Target, Cupin type-2 domain-containing protein, numbered sequentially along the chain: MHTARVGTGTRRRAPVPNGPTAEVLVPAGAFEQVAVLHVELPPGAALPEHDHGASQIALIPVAGTVELGHDGKSRTLSAGSVAHIATGERVTLANPGTEPASLMVVASPPEFAGRLESWPEA
Starting binder, a nanobody numbered the same way: EVQLVESGGGLVQAGGFLRLSCELRGSIFKGVIMAWFRQAPGKEREFVAGMLYTAKYAEFVKGRFTISRDNAKSTVYLQMSSLKPEDTAIYFCARDNGISMGYRESDFVYWGRGTQVTVSS

Folding the sequences together gives this model.
Amino acid sequence: MHTARVGTGTRRRAPVPNGPTAEVLVPAGAFEQVAVLHVELPPGAALPEHDHGASQIALIPVAGTVELGHDGKSRTLSAGSVAHIATGERVTLANPGTEPASLMVVASPPEFAGRLESWPEA
Amino acid sequence: EVQLVESGGGLVQAGGFLRLSCELRGSIFKGVIMAWFRQAPGKEREFVAGMLYTAKYAEFVKGRFTISRDNAKSTVYLQMSSLKPEDTAIYFCARDNGISMGYRESDFVYWGRGTQVTVSS
């Protein structure tokens, strides 16, 4: 069994303008099947279209709202929602609002966590 | 301003060797994918090799090229060997968007001006 709390690990920032920050809560090496990340999107963040490699993603808003785009369509997600992003699906993610957005992100297999761990410390 | 500066291109005989270099300026180098693409006259630009931690190569490379990076110098290299006339192209260095795991051309946001490689028969 493994437990973790936001704020106790290293926080890193994506190398993009107004980039999200992330903290690895459940690292790839701890459990072979999943990794768990906390991601914060600052107000106005707009991520380019991207995929997650071999990982599927469960994207779980905790606070604030995000816009998740796929195939030219977007949807607003907030706490109580979950999005599943299949392997290879390309998405955009944005926080067009004025408050930070907080997300839990589960990656399975955990390979996408390695991308976030490559980001510079915030 | 983000700038990619390629060097090392030139004219070489078939079977020869070249080493391309690309320095990334004005950007964080650690945590981004660096890649080489090429464009032959009249053809679409195509992926050659890319690297974050480990290298990925286009199928046509077939072990002839090696990508490497030096984080201290913010520089990525392409060691080219066993060059063929069909390798003649402009070679572009590119830096990715920092988020995606893929090597699609659309994942790369910053591009160098390119360096010409010409392989004579």

Structures and outcomes alike are computed, not measured: what each sequence change does is inferred from how well a structure-prediction model rates the interface.

## Candidate 1: G31L, D96Y, G102Y, D107Y

With G31L, D96Y, G102Y and D107Y, the binder is predicted to bind the target much less tightly, so the starting design remains the best design so far. In that design, the backbone of G31 in CDR1 hydrogen-bonds to the target's R115. The other three positions are in CDR3: D96 forms a salt bridge with R115, D107 forms one with R90 while sitting uncomfortably near the like-charged D51, and G102 only grazes D51. The model finds no reliable placement for the variant, so its new contacts can't be read. A likely factor is charge: tyrosine is neutral, and two aspartates that pair with target arginines are gone.

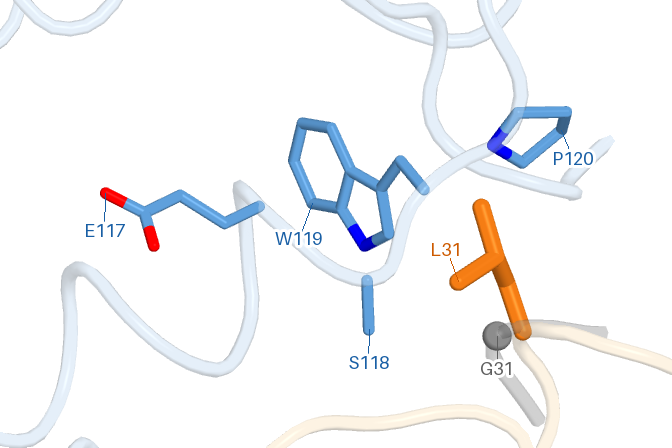
Close-up of G31L, with the old side chain gray, the new one orange and target residues E117, S118, W119 and P120 blue; the variant is laid onto the earlier design's pose. Each close-up shows one of several predicted models, with close polar atoms joined by dashes; the text goes by what most predictions agree on, which may be fewer bonds.

## Candidate 2: G102T, D107L

Where G102T and D107L are made, this binder's predicted affinity slips, and the substitutions are dropped. T102 does more than the glycine did: it rests against the target's D51 and hydrogen-bonds with it, partly through its own backbone. L107 does less than the aspartate, losing the salt bridge with R90 and only brushing E49, H50 and D51. Elsewhere, the binder's I99 picks up L47 while L52 lets go of S118. The gains at 102 presumably don't make up for the charge pair lost at 107, since leucine has no charge to offer R90.

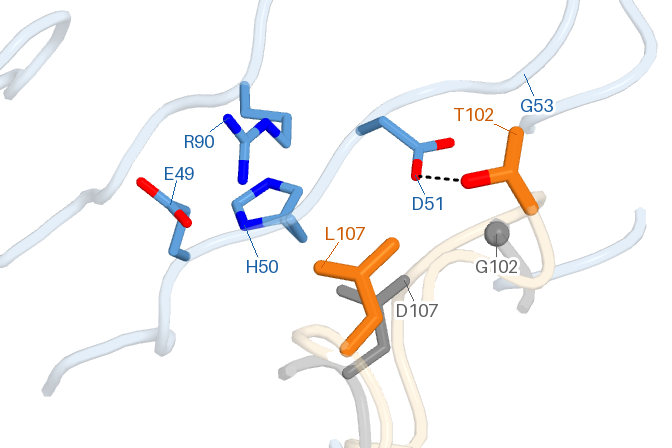
Close-up of G102T and D107L, with target residues E49, H50, D51, G53 and R90.

## Candidate 3: R95I, S100K

For the binder carrying R95I and S100K, the association with the target is predicted to be strongly disfavored relative to the best design so far, which stays unchanged. Both residues are in CDR3. The side chain of R95 hydrogen-bonds to the backbone of the target's P15. S100 is a small polar hub: it sits against H50, hydrogen-bonds with D51, and uses its own backbone to reach R115. The variant has no dependable modelled pose. Isoleucine's side chain can't hydrogen-bond, so the link to P15 is probably lost, but the two substitutions can't be separated.

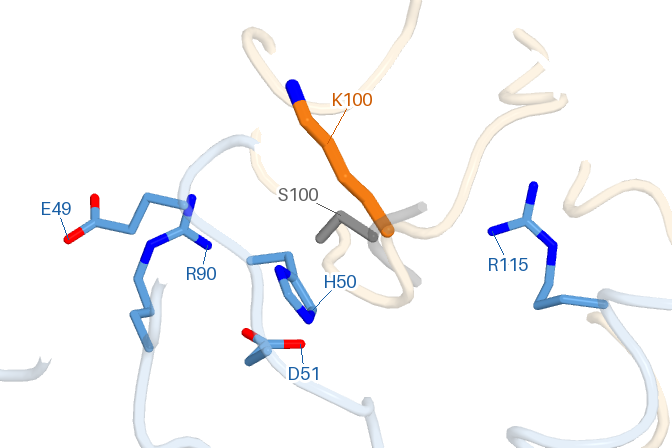
Close-up of S100K, with target residues E49, H50, D51, R90 and R115.

## Candidate 4: V32A, G98F, S100T, M101V

The complex formed by the target and the binder bearing V32A, G98F, S100T and M101V is likely much looser than with the best design so far, and none of the four is kept. In the current best, V32 in CDR1 rests on the target's P15. In CDR3, the backbone of G98 hydrogen-bonds to R115 and W119, S100 engages H50, D51 and R115, and M101 covers a broad patch of H52, G53, E111, F112 and R115. The model gives no trustworthy arrangement for the variant. Valine is shorter than methionine and may not cover that patch, though nothing here isolates its share.

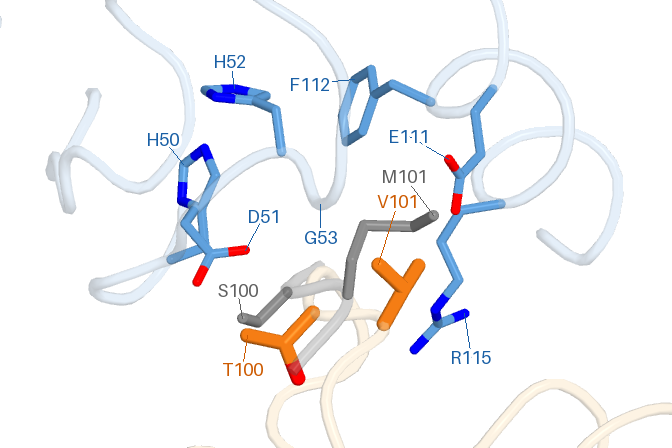
Close-up of S100T and M101V, with target residues H50, D51, H52, G53, E111, F112 and R115.

## Candidate 5: S100G, D107K

The S100G, D107K variant is predicted to show much weaker binding than the best design so far, which therefore stands. Glycine at 100 has no side chain to keep the hydrogen bonds with the target's D51. At 107, lysine replaces the aspartate that pairs with R90. The variant's own contacts are too uncertain to describe, but charge offers a plausible reason: lysine turns an attraction to R90 into a repulsion, even if it might suit nearby D51.

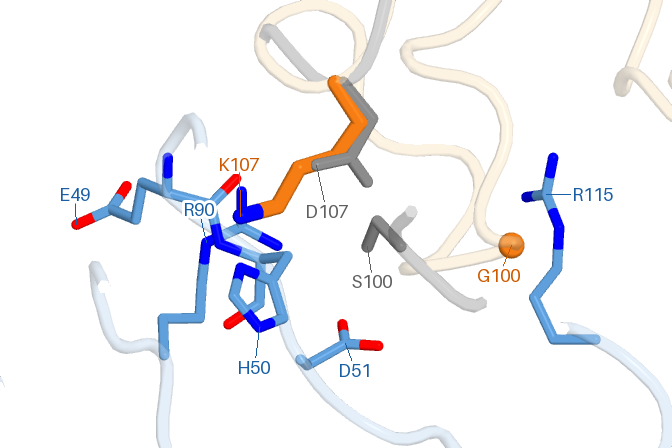
Close-up of S100G and D107K, laid onto the earlier design's pose, with target residues E49, H50, D51, R90 and R115.

## Candidate 6: I28G, G31F, S100R, G102S

I'd call I28G, G31F, S100R and G102S together a clear loser for predicted binding, and the best design so far carries on. I28 in CDR1 sits against the target's P120, and its neighbor G31 makes the backbone hydrogen bond to R115. In CDR3, S100 contacts H50, D51 and R115, while G102 merely skims D51. Again the modelled pose is too unsure to show what replaces these contacts. One probable problem is S100R, which puts a large positive side chain where a small serine sits close to R115.

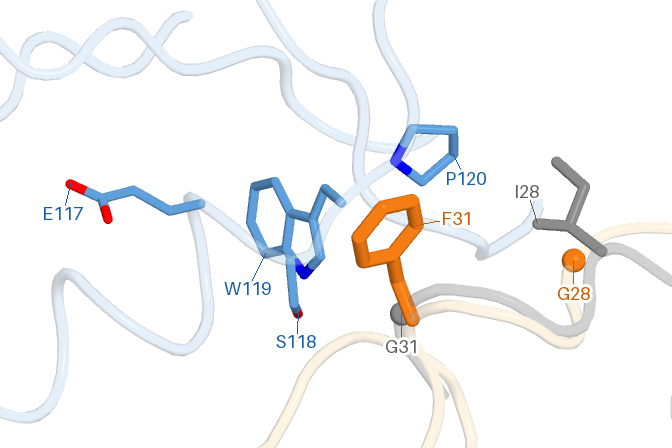
Close-up of I28G and G31F, laid onto the earlier design's pose, with target residues E117, S118, W119 and P120.

## Candidate 7: G31S, I33R, I99F, S100G

With G31S, I33R, I99F and S100G, the binder is predicted to bind the target less tightly, and the best design so far is unchanged. This time the contacts can be read. F99 in CDR3 spreads over more of the target than isoleucine did, touching A14, V16, P20, L47, P48, H50 and W119. The other positions pay for it: S31 swaps the backbone hydrogen bond to R115 for contact with S118, G100 keeps only faint contacts, and L52 and Y53 in CDR2 both leave S118. R33 in CDR1 now faces R115, and that repulsion between like charges is a likely cost.

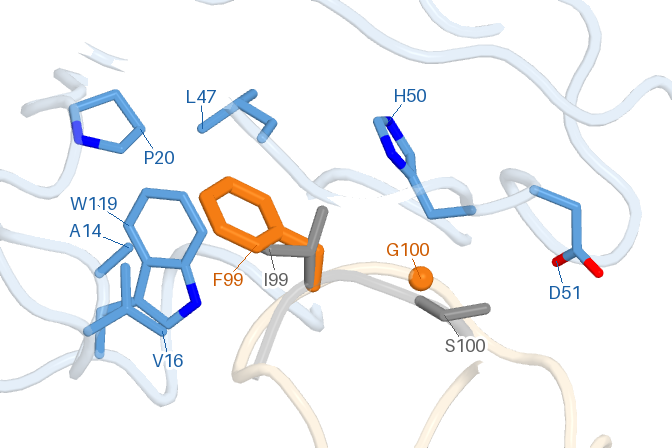
Close-up of I99F and S100G, with target residues A14, V16, P20, L47, H50, D51 and W119.

## Candidate 8: I28L, L52I, I99L, M101L

Where I28L, L52I, I99L and M101L are made, this binder's predicted affinity slips, and the four are set aside. Each swaps one hydrophobic side chain for another. L101 keeps every target contact methionine had, and L99 trades V16 for L47 while holding P48, H50 and W119. The losses are at the edge: L28 no longer has a lasting contact with P120, and I52 in CDR2 just grazes R115 and S118. As polarity hardly changes, side-chain shape is the likelier reason.

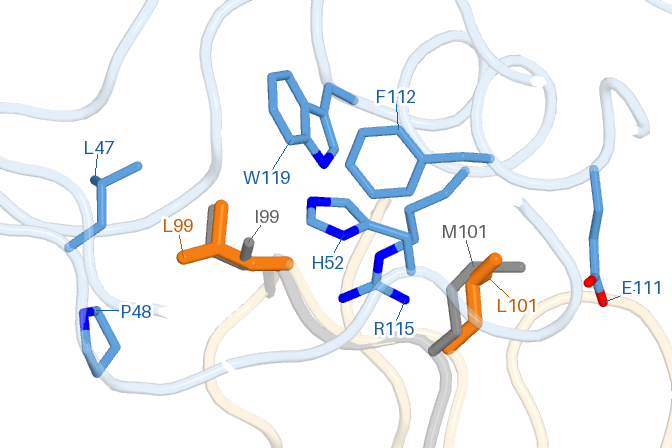
Close-up of I99L and M101L, with target residues L47, P48, H52, E111, F112, R115 and W119.

## Candidate 9: G31N, R95D, I99N, S106R

For the binder carrying G31N, R95D, I99N and S106R, the association with the target is predicted to be strongly disfavored relative to the best design so far, which remains in place. The substitutions touch G31's backbone bond to R115, R95's side-chain bond to the backbone of P15, I99's contacts with V16, P48, H50 and W119, and S106, which has only a passing contact with R90. The variant's pose is unresolved. Polar asparagine is a poor match for the largely hydrophobic surroundings of I99, which may be part of the trouble.

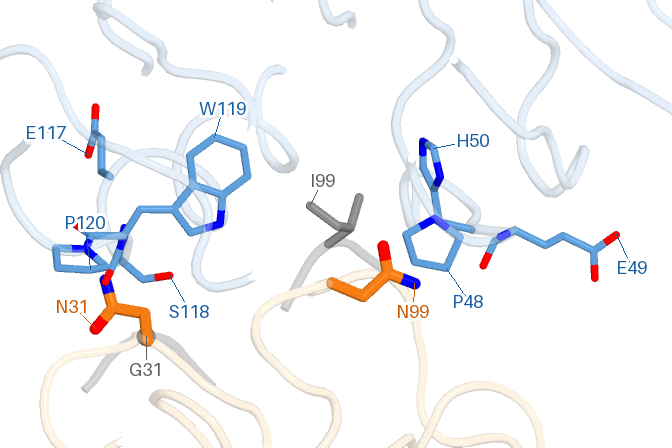
Close-up of G31N and I99N, laid onto the earlier design's pose, with target residues P48, E49, H50, E117, S118, W119 and P120.

## Candidate 10: I33D, I99E

The complex formed by the target and the binder bearing I33D and I99E is likely much looser than with the best design so far, so both are discarded. I33 rests on the target's R115, and I99 sits among V16, P48, H50 and W119. No new contacts can be trusted. An aspartate near R115 could in principle attract it, so the more obvious suspect is E99, a charged side chain in a mostly hydrophobic spot. The pair was not split, so this stays a guess.

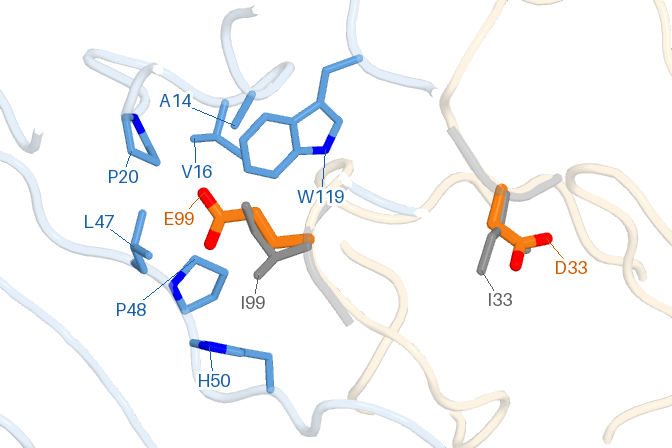
Close-up of I33D and I99E, laid onto the earlier design's pose, with target residues A14, V16, P20, L47, P48, H50 and W119.

## Candidate 11: I33Y, G98L

The I33Y, G98L variant is predicted to show stronger binding than the best design so far, and it takes over that role with both substitutions. Y33 is not an obvious gain, since it only brushes the target's E111 and R115 where isoleucine sat firmly on R115. L98 keeps the backbone hydrogen bonds to R115 and W119 and adds contact with P15. The whole pose shifts: K30 forms a salt bridge with E117 and G31's backbone reaches S118, while I28, V32 and L52 lose contacts with P120, P15 and S118. The hydrophobic side chain that glycine lacked at 98 is a reasonable explanation.

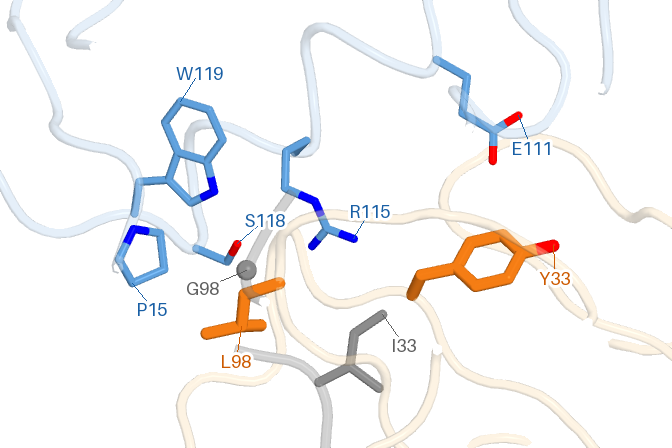
Close-up of I33Y and G98L, with target residues P15, E111, R115, S118 and W119.

## Candidate 12: V32A, Y33I, L98Y, R104Y

I'd call V32A, Y33I, L98Y and R104Y together a strong winner for predicted binding, and all four carry forward in the new best design so far. A32 still only skims the target's R115. I33, the original residue, settles back onto R115. Y98 touches V16 as well as P15 and keeps its backbone bonds to R115 and W119. I28 regains P120 and adds P15, and L52 gains R115. The price includes K30's salt bridge with E117 and R104's with E49. At 104, neutral tyrosine still rests on R90 without arginine's like charge, which probably helps.

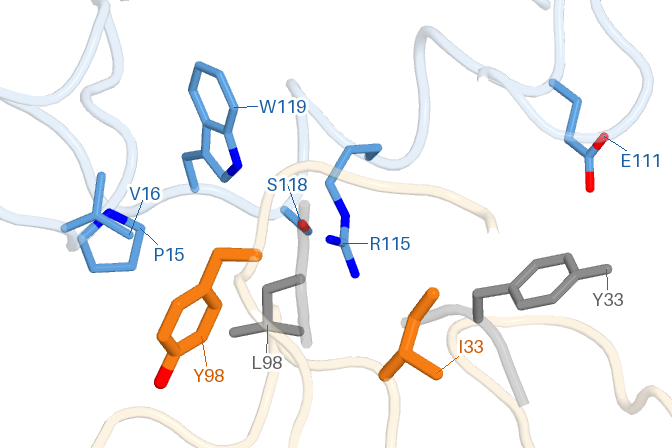
Close-up of Y33I and L98Y, with target residues P15, V16, E111, R115, S118 and W119.

## Candidate 13: Y53W, A55P, N97T, Y98L

With Y53W, A55P, N97T and Y98L, the binder is predicted to bind the target less tightly, and the previous candidate stays the best design so far. In CDR2, W53 still sits against the target's G114 but loses tyrosine's side-chain hydrogen bond to its backbone; position 55 has no steady contact either way. In CDR3, T97 lets go of P48, and L98 gives up V16 and the backbone bond to R115. I28 and L52 also lose their contacts. Leucine is smaller than tyrosine, which may explain the lost reach to V16.

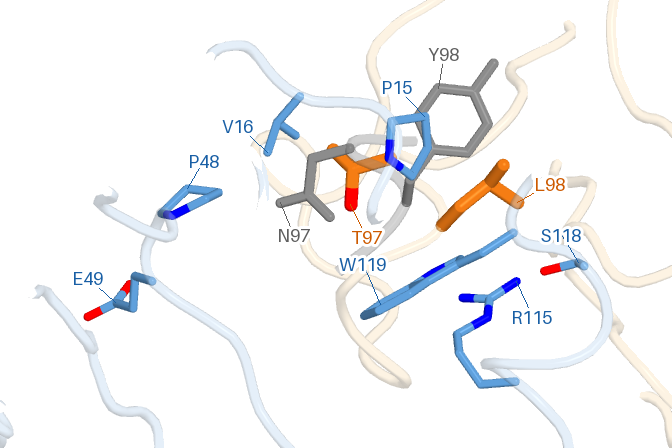
Close-up of N97T and Y98L, with target residues P15, V16, P48, E49, R115, S118 and W119.

## Candidate 14: M101D, Y104E

Where M101D and Y104E are made, this binder's predicted affinity slips, and neither is kept. D101 preserves the backbone-to-backbone hydrogen bond with the target's D51 and contacts with H52, F112 and R115, but loses G53 and E111. E104 still rests on R90, yet now lies near D51. Y53 and S106 find new partners in S118 and R90, while I28 leaves P120 and Y53 and S100 each lose a hydrogen bond. Extra negative charge near acidic D51 is a likely drawback.

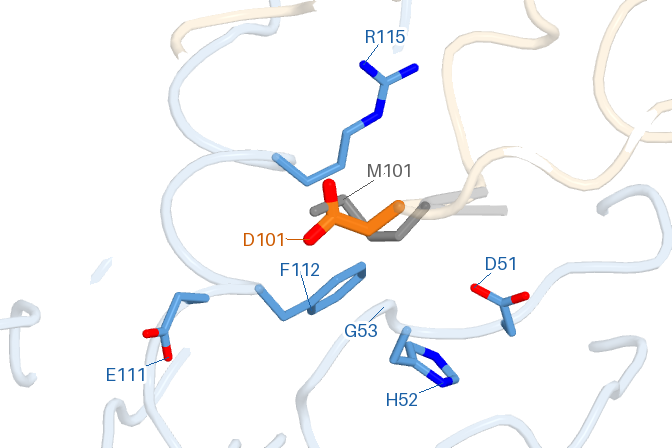
Close-up of M101D, with target residues D51, H52, G53, E111, F112 and R115.

## Candidate 15: I28V, L52Q, Y98P, S106T

For the binder carrying I28V, L52Q, Y98P and S106T, the association with the target is predicted to be strongly disfavored relative to the best design so far, which stands. V28 keeps P120 but loses P15, Q52 merely grazes R115 and S118, and Y53 loses G114 altogether. Other changes look favorable: P98 keeps its partners and adds W119, and T106 hydrogen-bonds with R90. The contacts don't fully explain so large a drop.

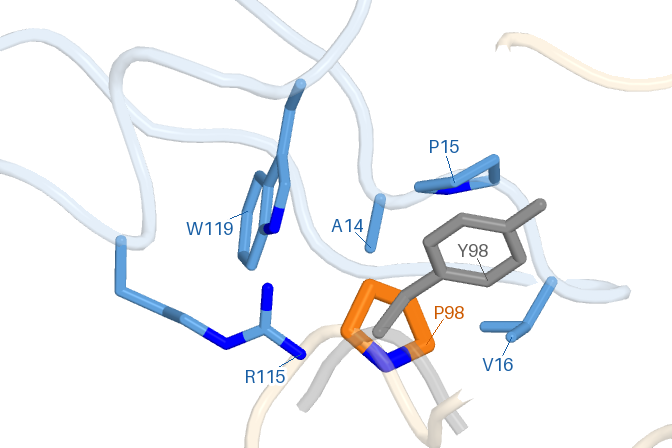
Close-up of Y98P, with target residues A14, P15, V16, R115 and W119.

## The overall best

Candidate 12 is the overall best, and it is predicted to bind far better than the start. It differs by V32A, G98Y and R104Y.

Best design: EVQLVESGGGLVQAGGFLRLSCELRGSIFKGAIMAWFRQAPGKEREFVAGMLYTAKYAEFVKGRFTISRDNAKSTVYLQMSSLKPEDTAIYFCARDNYISMGYYESDFVYWGRGTQVTVSS

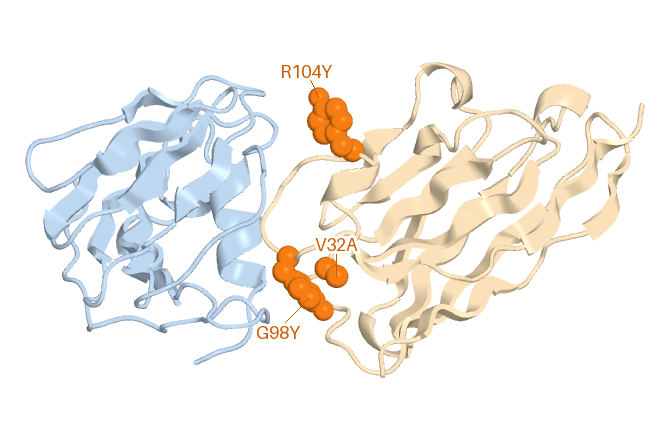
The whole complex, with the target pale blue, the binder pale orange and the side chains that differ from the start shown as orange spheres.

## What this target wants from a binder

The predictions favor a CDR3-led interface that answers the target's arginines with the right charge. Keep D96 for R115 and D107 for R90: every replacement tried at either position falls in a losing set, though never alone. Positive charge facing these arginines looks risky, as with I33R and D107K.

At 98, a large side chain that reaches P15 and V16 looks best. Tyrosine sits in the strongest design and leucine in an improved one, while phenylalanine and proline appear only in losing sets. At 99, isoleucine suits the patch around P48; polar, charged and even other hydrophobic replacements all come with losses. M101 is best left alone, since valine, leucine and aspartate all fare worse in combination.

S100 should stay small and able to hydrogen-bond; glycine, threonine, lysine and arginine all coincide with losses. At 104, neutral tyrosine against R90 is favored over arginine or glutamate, again with other changes present.

Around the edge, G31, I28, L52 and Y53 are worth keeping, because no replacement tried there joins an improvement. Position 33 is less settled: isoleucine is in the best design, but tyrosine was part of an earlier gain. Above all, avoid new negative charge near D51 and polar groups in the hydrophobic patch around I99.